Engineer: The target is an RNA-binding S4 domain-containing protein from a Chitinophagaceae bacterium. Its site spans helices, strands and loops, and the binder is a nanobody.

Target: MEKEKLRLDKYLWAIRLFKTRSQAGDACDNGKVKFNRENTKASRSVQVGDEYEVKTENKRWVIKVTGLLFKRVQYIDAIKFYTDITPPEELDRIQFQAAVFHTGKRMSKQGRPSKKDKRDLDSFMDI

Starting nanobody: DVQLQASGGGSVQAGGSLRLSCVASQNVFINTIVGWYRQVPGSQRERVALIQADKTYYAGSVEGRFTISRDNAKNSIYLQMNNLKPEDSAVYYCRANFFQDYWGQGTQVTVSS

In silico complex, binder last:
Amino acid sequence: MEKEKLRLDKYLWAIRLFKTRSQAGDACDNGKVKFNRENTKASRSVQVGDEYEVKTENKRWVIKVTGLLFKRVQYIDAIKFYTDITPPEELDRIQFQAAVFHTGKRMSKQGRPSKKDKRDLDSFMDI
Amino acid sequence: DVQLQASGGGSVQAGGSLRLSCVASQNVFINTIVGWYRQVPGSQRERVALIQADKTYYAGSVEGRFTISRDNAKNSIYLQMNNLKPEDSAVYYCRANFFQDYWGQGTQVTVSS
Repeated sequence: MEKEKLRLDKYLWAIRLFKTRSQAGDACDNGKVKFNRENTKASRSVQVGDEYEVKTENKRWVIKVTGLLFKRVQYIDAIKFYTDITPPEELDRIQFQAAVFHTGKRMSKQGRPSKKDKRDLDSFMDI
Repeated sequence: DVQLQASGGGSVQAGGSLRLSCVASQNVFINTIVGWYRQVPGSQRERVALIQADKTYYAGSVEGRFTISRDNAKNSIYLQMNNLKPEDSAVYYCRANFFQDYWGQGTQVTVSS
């Protein structure tokens, strides 16, 4: 008998890159998840060592699978199952986007996340 | 709720050393992208040093003089700054990037001639 295969949508949901398994599946179907720089299916069997590009609302992740995770766990445990290898240029882009927001309106609110950003994070962290 | 607290800044003479510390309220430095940035008034924050996947990256202007490190047992990252120059004067911010982008409040470094 073959061992249970871990679907990509389940894995991405389990490590908390998406709030629900349906959202993870939709991301795969809508081209927001790539394997070897090509779109990949939600049903792909995940292997340790796989590298995925994953677009979420706030970040264009690149991750390397370091362990298989079949159930959704708290964030502190989820981060044990992948390594974040996102290019530093994406971190610069995220910083620039935040700085333009504050500069475009006023400098008085530098560094403070929006109410929406905080709410989205709380959902990811199961808060 | 994740909070980063930066400390260790101060005033030193050129050629001196400082060690910056950043403590997280939760264990968010494991397997995430973490680092130090600096900012002078009127400029964007510039990347100084990063740790990503056990590799370190440095801005060319600080390579060989600065060392970033991580102590997961203390939920902390550090920046050892040696042979400081006046152009290193800035506010230094620690950063942890994972589900959201977290920044410390900054610590001032002032290097006098």

Analyst: All structures and binding outcomes here are computed predictions, with nothing measured experimentally. Numbering runs sequentially along each chain, not by an antibody scheme.

Engineer: In the nanobody's CDR3, F99 rests against target R16, W61, Y75 and F124. What does F99W do?

Analyst: Computed binding is about level, so the starting design remains the current lead. The pose shifts and tryptophan meets target L17 instead, apparently trading contacts without gain.

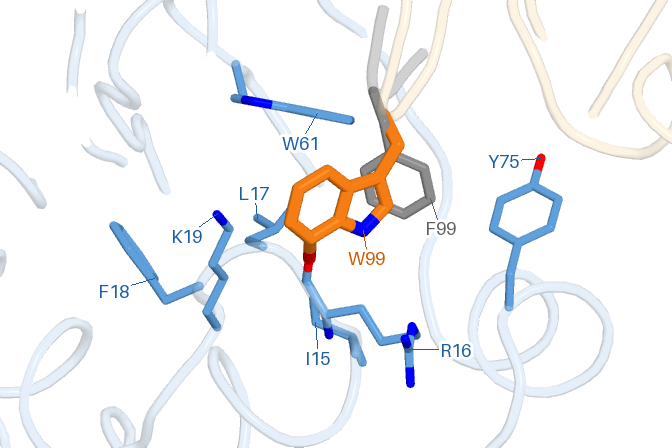
F99W near target L17, W61 and Y75, with the old side chain gray, the new one orange and target residues blue. These views use one predicted model apiece and draw its polar contacts as dashes; a bond that most other predictions lack is treated as absent in the text.

Engineer: And N27D/V28A/F99L? In CDR1, N27 grazes target Y75, I76 and I79, while V28 has no lasting contact.

Analyst: Predicted stability hardly changes, and the lead stays. Neither CDR1 replacement engages the target. Leucine keeps target R16, W61 and Y75, suggesting that this packing needs no aromatic ring.

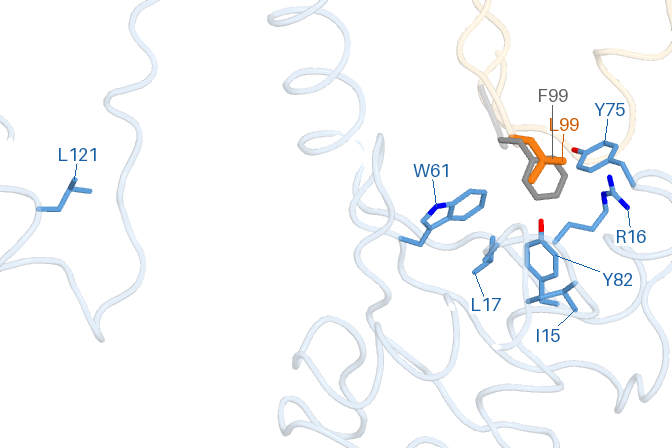
F99L beside target R16, W61 and Y75.

Engineer: What about N97K/F98R/Y102F? N97 hydrogen-bonds to target K59 and touches L91, F98 leans on target Y75, and Y102 brushes target L121 and M125.

Analyst: Computed binding drops sharply. No reliable pose emerges, so contacts cannot explain it, though added positive charges near target K59 may be unfavorable.

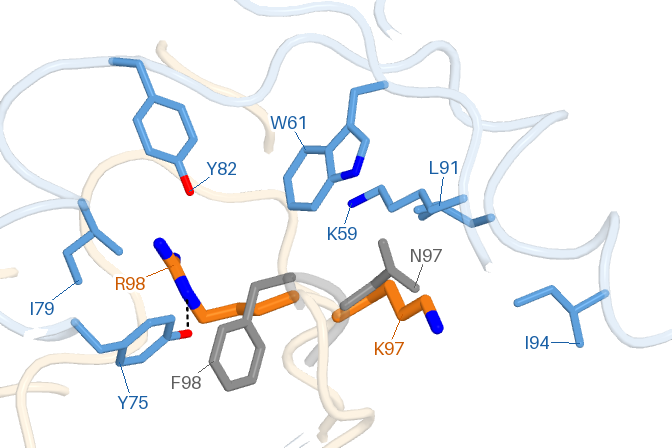
F98R and N97K near target K59, Y75 and L91.

Engineer: I33 in CDR1 lies against target D84, T86 and L91. How does I33R/F98W/Y102G fare?

Analyst: It is predicted to destabilize the complex greatly, leaving its placement uncertain. Two bulkier side chains might crowd the interface, but no single replacement can be blamed.

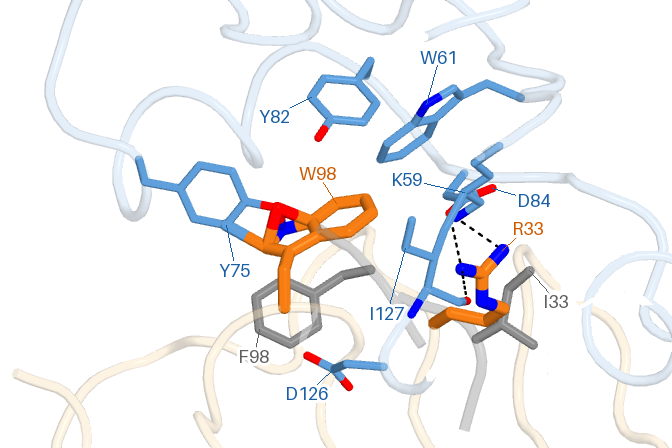
F98W and I33R near target W61, Y75 and D84.

Engineer: Q52 in CDR2 touches target I85 and hydrogen-bonds to the backbone there and at T86. What of V28I/I33P/Q52T?

Analyst: Computed binding goes up, making this variant the current lead. In a shifted pose, P33 sits against target D84 and L91, T52 bonds to the target's T86 backbone, and I28 makes no lasting contact. Binder I30 and L50 gain packing on target I79 and L91, respectively. The compact residues may seat better, though their effects are not separated.

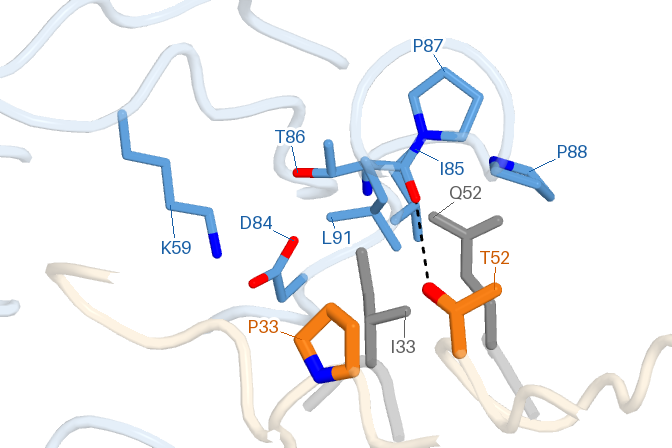
Q52T and I33P beside target D84, T86 and L91.

Engineer: From that lead, I28V/P33I/N97D reverses two replacements and changes the asparagine contacting target K59 and L91. What follows?

Analyst: A large fall in computed binding. V28 reaches target I76 and I33 regains its earlier contacts, while D97 turns to target Y75 instead of pairing with K59. Binder R95 loses its bond to the target's L91 backbone. The shifted pose may sacrifice useful anchors.

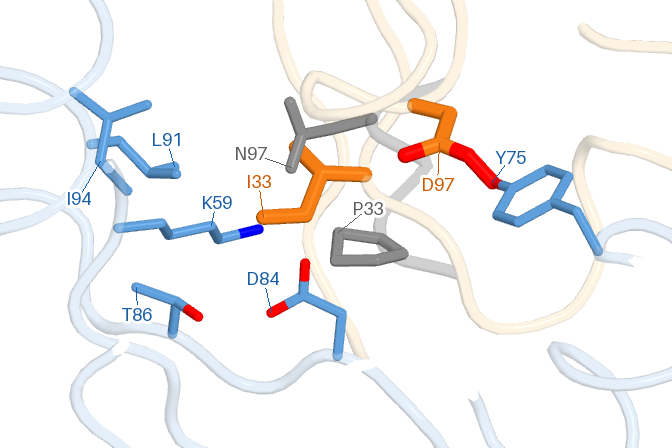
N97D and P33I near target K59, Y75 and L91.

Engineer: And T52A/R95L/F99L? T52 and R95 bond to the target backbone at T86 and L91, and F99 now touches target L17, W61, L121 and F124.

Analyst: This is predicted to destabilize the complex. A52 and L95 lose steady contact, and L99 only skims the target. Neither alanine nor leucine has a side chain that hydrogen-bonds, which probably contributes.

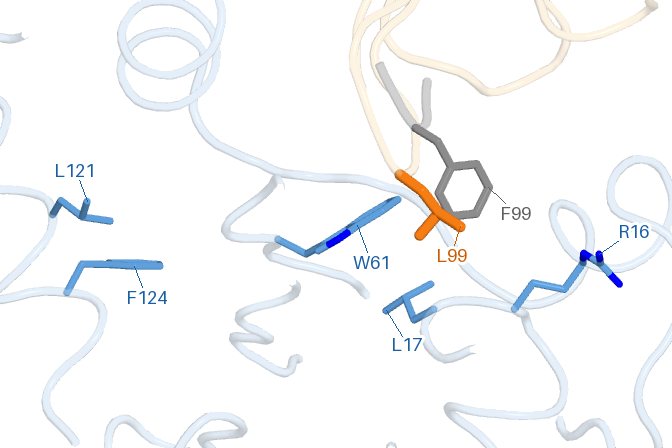
F99L near target L17, W61, L121 and F124.

Engineer: Y57 in CDR2 rests on target P88. What if it changes along with N97 and F99, in Y57Q/N97K/F99L?

Analyst: Computed binding goes down steeply. Q57 keeps target P88, K97 bonds to target N58 and K59, and L99 touches target W61 and F124. However, the pose moves, and framework Q44 and W103 lose target F96 and Q95. Those distant losses may matter.

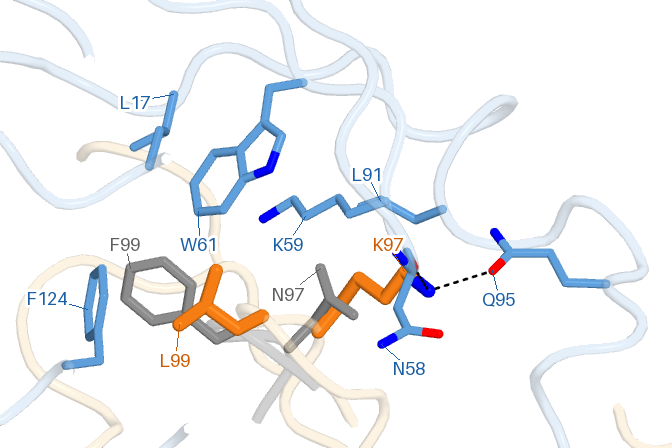
N97K and F99L near target N58, K59, W61 and F124.

Engineer: What does P33D do alone, where proline meets target D84 and L91?

Analyst: It is predicted to destabilize the complex severely, with no dependable pose. A negative charge beside target D84 would plausibly be repelled.

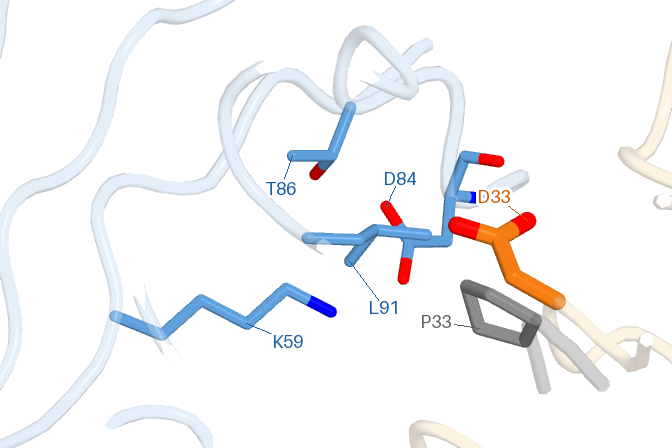
P33D near target D84 and L91.

Engineer: N31 in CDR1 touches target I79 and bonds to its backbone. How about N31L?

Analyst: Computed binding declines. Leucine still touches target I79 but cannot make that bond, and binder N97 loses some contact with target K59 as the pose shifts. Packing alone seems a poor substitute for the amide.

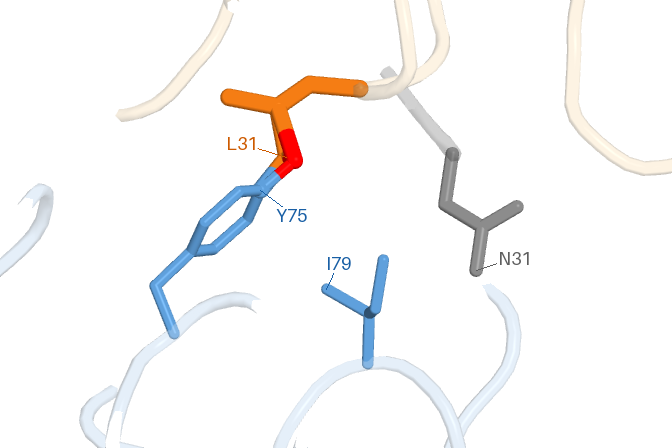
N31L beside target Y75 and I79.

Engineer: And P33L/R95K/F98T? P33 and R95 both meet target L91. F98 lies against target W61, Y75 and M125, with its backbone bonded to target K59.

Analyst: The complex is predicted to be much less stable. In an altered pose, L33 touches target D84, T86 and L91, K95 disengages, and T98 keeps only the backbone bond. Lysine may be unable to reproduce arginine's bonding geometry, although the replacements are confounded.

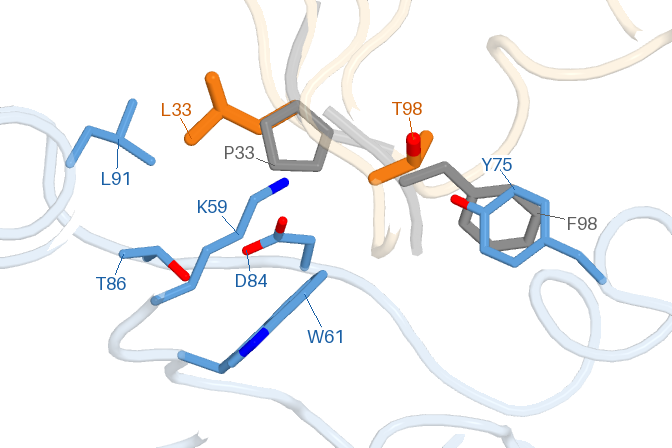
F98T and P33L near target K59, W61 and L91, with the old binder laid onto the new pose.

Engineer: What about P33K/D101G/Y102R? Besides the proline, it changes D101, which grazes target I94 and Q95, and Y102, which grazes target L121.

Analyst: Computed binding falls a long way, with no trustworthy pose to interpret. Lysine might not fit the proline's space, or the CDR3 changes might disturb that loop.

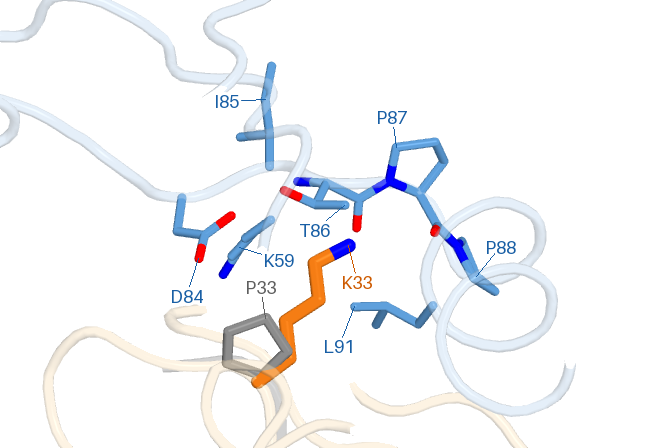
P33K laid onto the earlier pose, near target D84, T86 and L91.

Engineer: What happens with Y57V, at the contact with target P88?

Analyst: It is predicted to destabilize the complex. Valine still reaches target P88, but the pose shifts and binder N97 loses its backbone bond to target K59. The larger ring may help orient the nanobody.

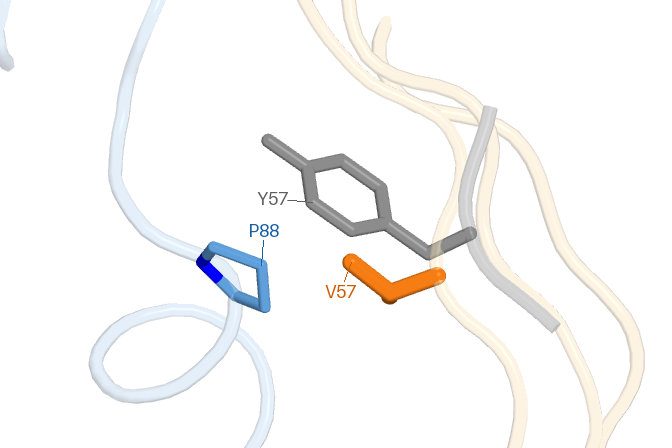
Y57V beside target P88.

Engineer: F98G removes the ring lying against target W61, Y75 and M125. What is the result?

Analyst: Computed binding rises, and this becomes the current lead. Glycine makes only glancing contact, but the nanobody resettles. Its N31 gains packing on target T83 and bonds to the target backbone at Y82 and D84, so the benefit may be indirect.

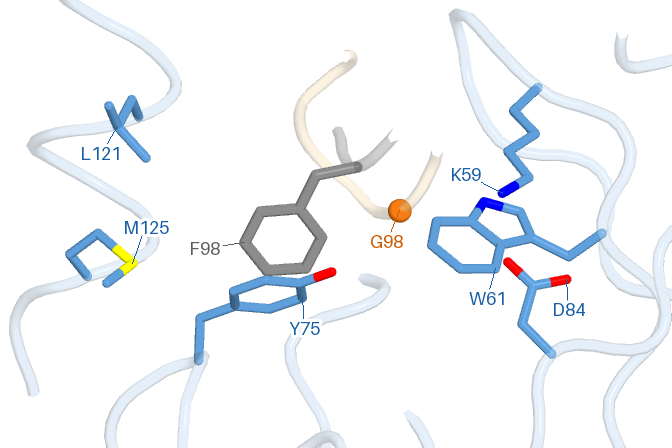
F98G near target W61, Y75 and M125.

Engineer: In this lead, Y102 only brushes target Y75 and K109. And Y102D?

Analyst: Predicted stability drops greatly, and no pose is convincing. Such faint contacts do not explain that. Perhaps tyrosine supports the shape of CDR3.

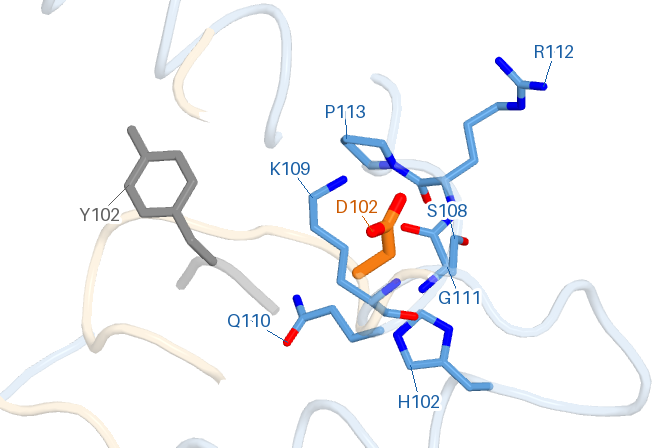
Y102D laid onto the earlier pose, near target K109 and R112.

Engineer: How does P33N fare, putting a neutral amide where proline meets target D84 and L91?

Analyst: Computed binding goes down. N33 bonds to target D84 and keeps L91, but the pose moves, costing binder N31 and T52 their bonds to the target backbone at D84 and T86. Proline may position those neighbors better.

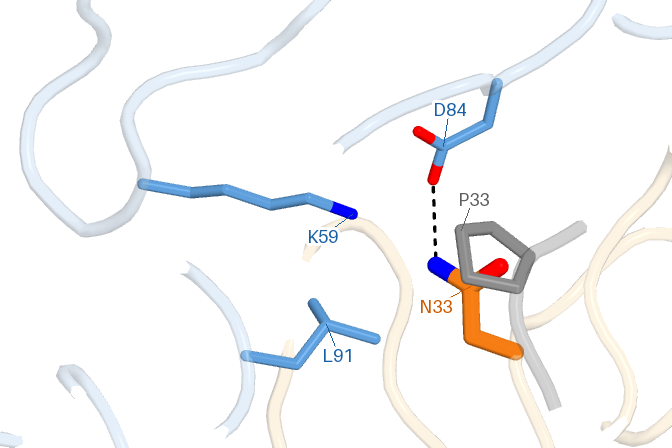
P33N beside target K59, D84 and L91.

Engineer: And G98F/F99H/Q100G? G98 skims the target, F99 touches target W61 and Y75 and bonds to the latter through its backbone, and Q100 has no lasting contact.

Analyst: This variant is predicted to stabilize the complex and becomes the current lead. In a shifted pose, the restored F98 meets target Y75 and I79. H99 keeps target W61 and Y75, hydrogen-bonds to target Y82, and bonds through its backbone to target R119. Histidine offers both a ring and polar atoms, and glycine may let the loop accommodate it, but neither effect is isolated.

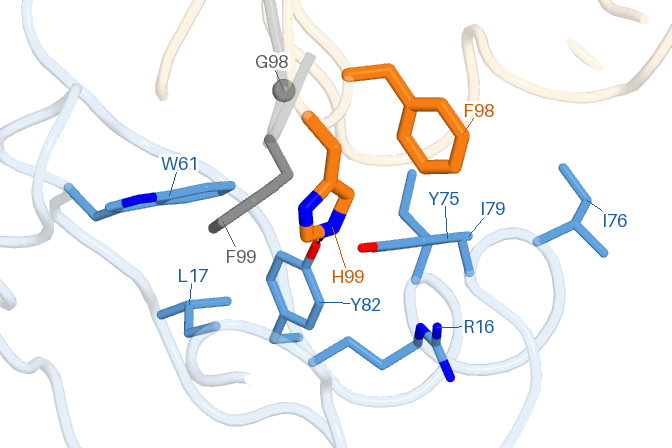
F99H and G98F near target W61, Y75, I79 and Y82.

Engineer: Which design is best overall?

Analyst: That one, carrying V28I/I33P/Q52T/F99H/Q100G. Its computed binding is far above the starting design's, and its interface is confidently modelled.

Final nanobody: DVQLQASGGGSVQAGGSLRLSCVASQNIFINTPVGWYRQVPGSQRERVALITADKTYYAGSVEGRFTISRDNAKNSIYLQMNNLKPEDSAVYYCRANFHGDYWGQGTQVTVSS

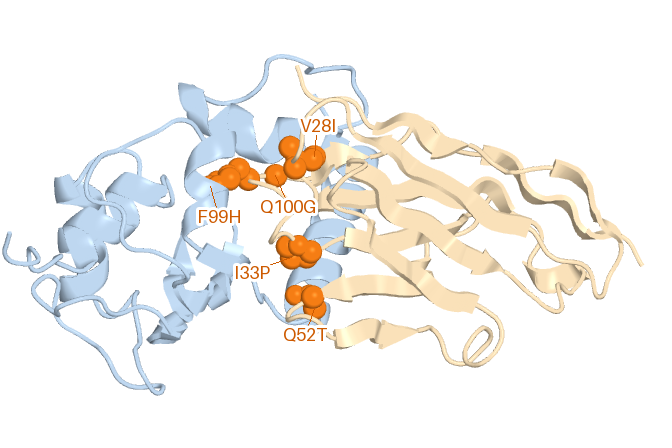
The whole final complex, with the target pale blue, the binder pale orange and side chains that differ from the start as orange spheres.

Engineer: What does this target want from a binder?

Analyst: The predictions favor hydrogen bonds to its exposed backbone, supplied by an amide at binder position 31, threonine at 52 and arginine at 95, with a neutral N97 bonding to target K59. They favor compact proline at 33 against target D84 and L91, and tyrosine at 57 over target P88. Of these, only 31, 33 and 57 are supported by single replacements.

Around target W61, Y75 and Y82, the preferred CDR3 combination is F98, H99 and G100, although position 98 depends on context, since glycine does better than phenylalanine beside F99 and Q100. The framework adds a salt bridge from R47 to target D92, and packing from Y37 and W103 on target Q95.

The predictions disfavor aspartate at binder 33 or 102, asparagine at 33, leucine at 31 and valine at 57. Variants with a positive charge at 33, either charge at 97, or no arginine at 95 also lose computed binding, though always alongside other replacements.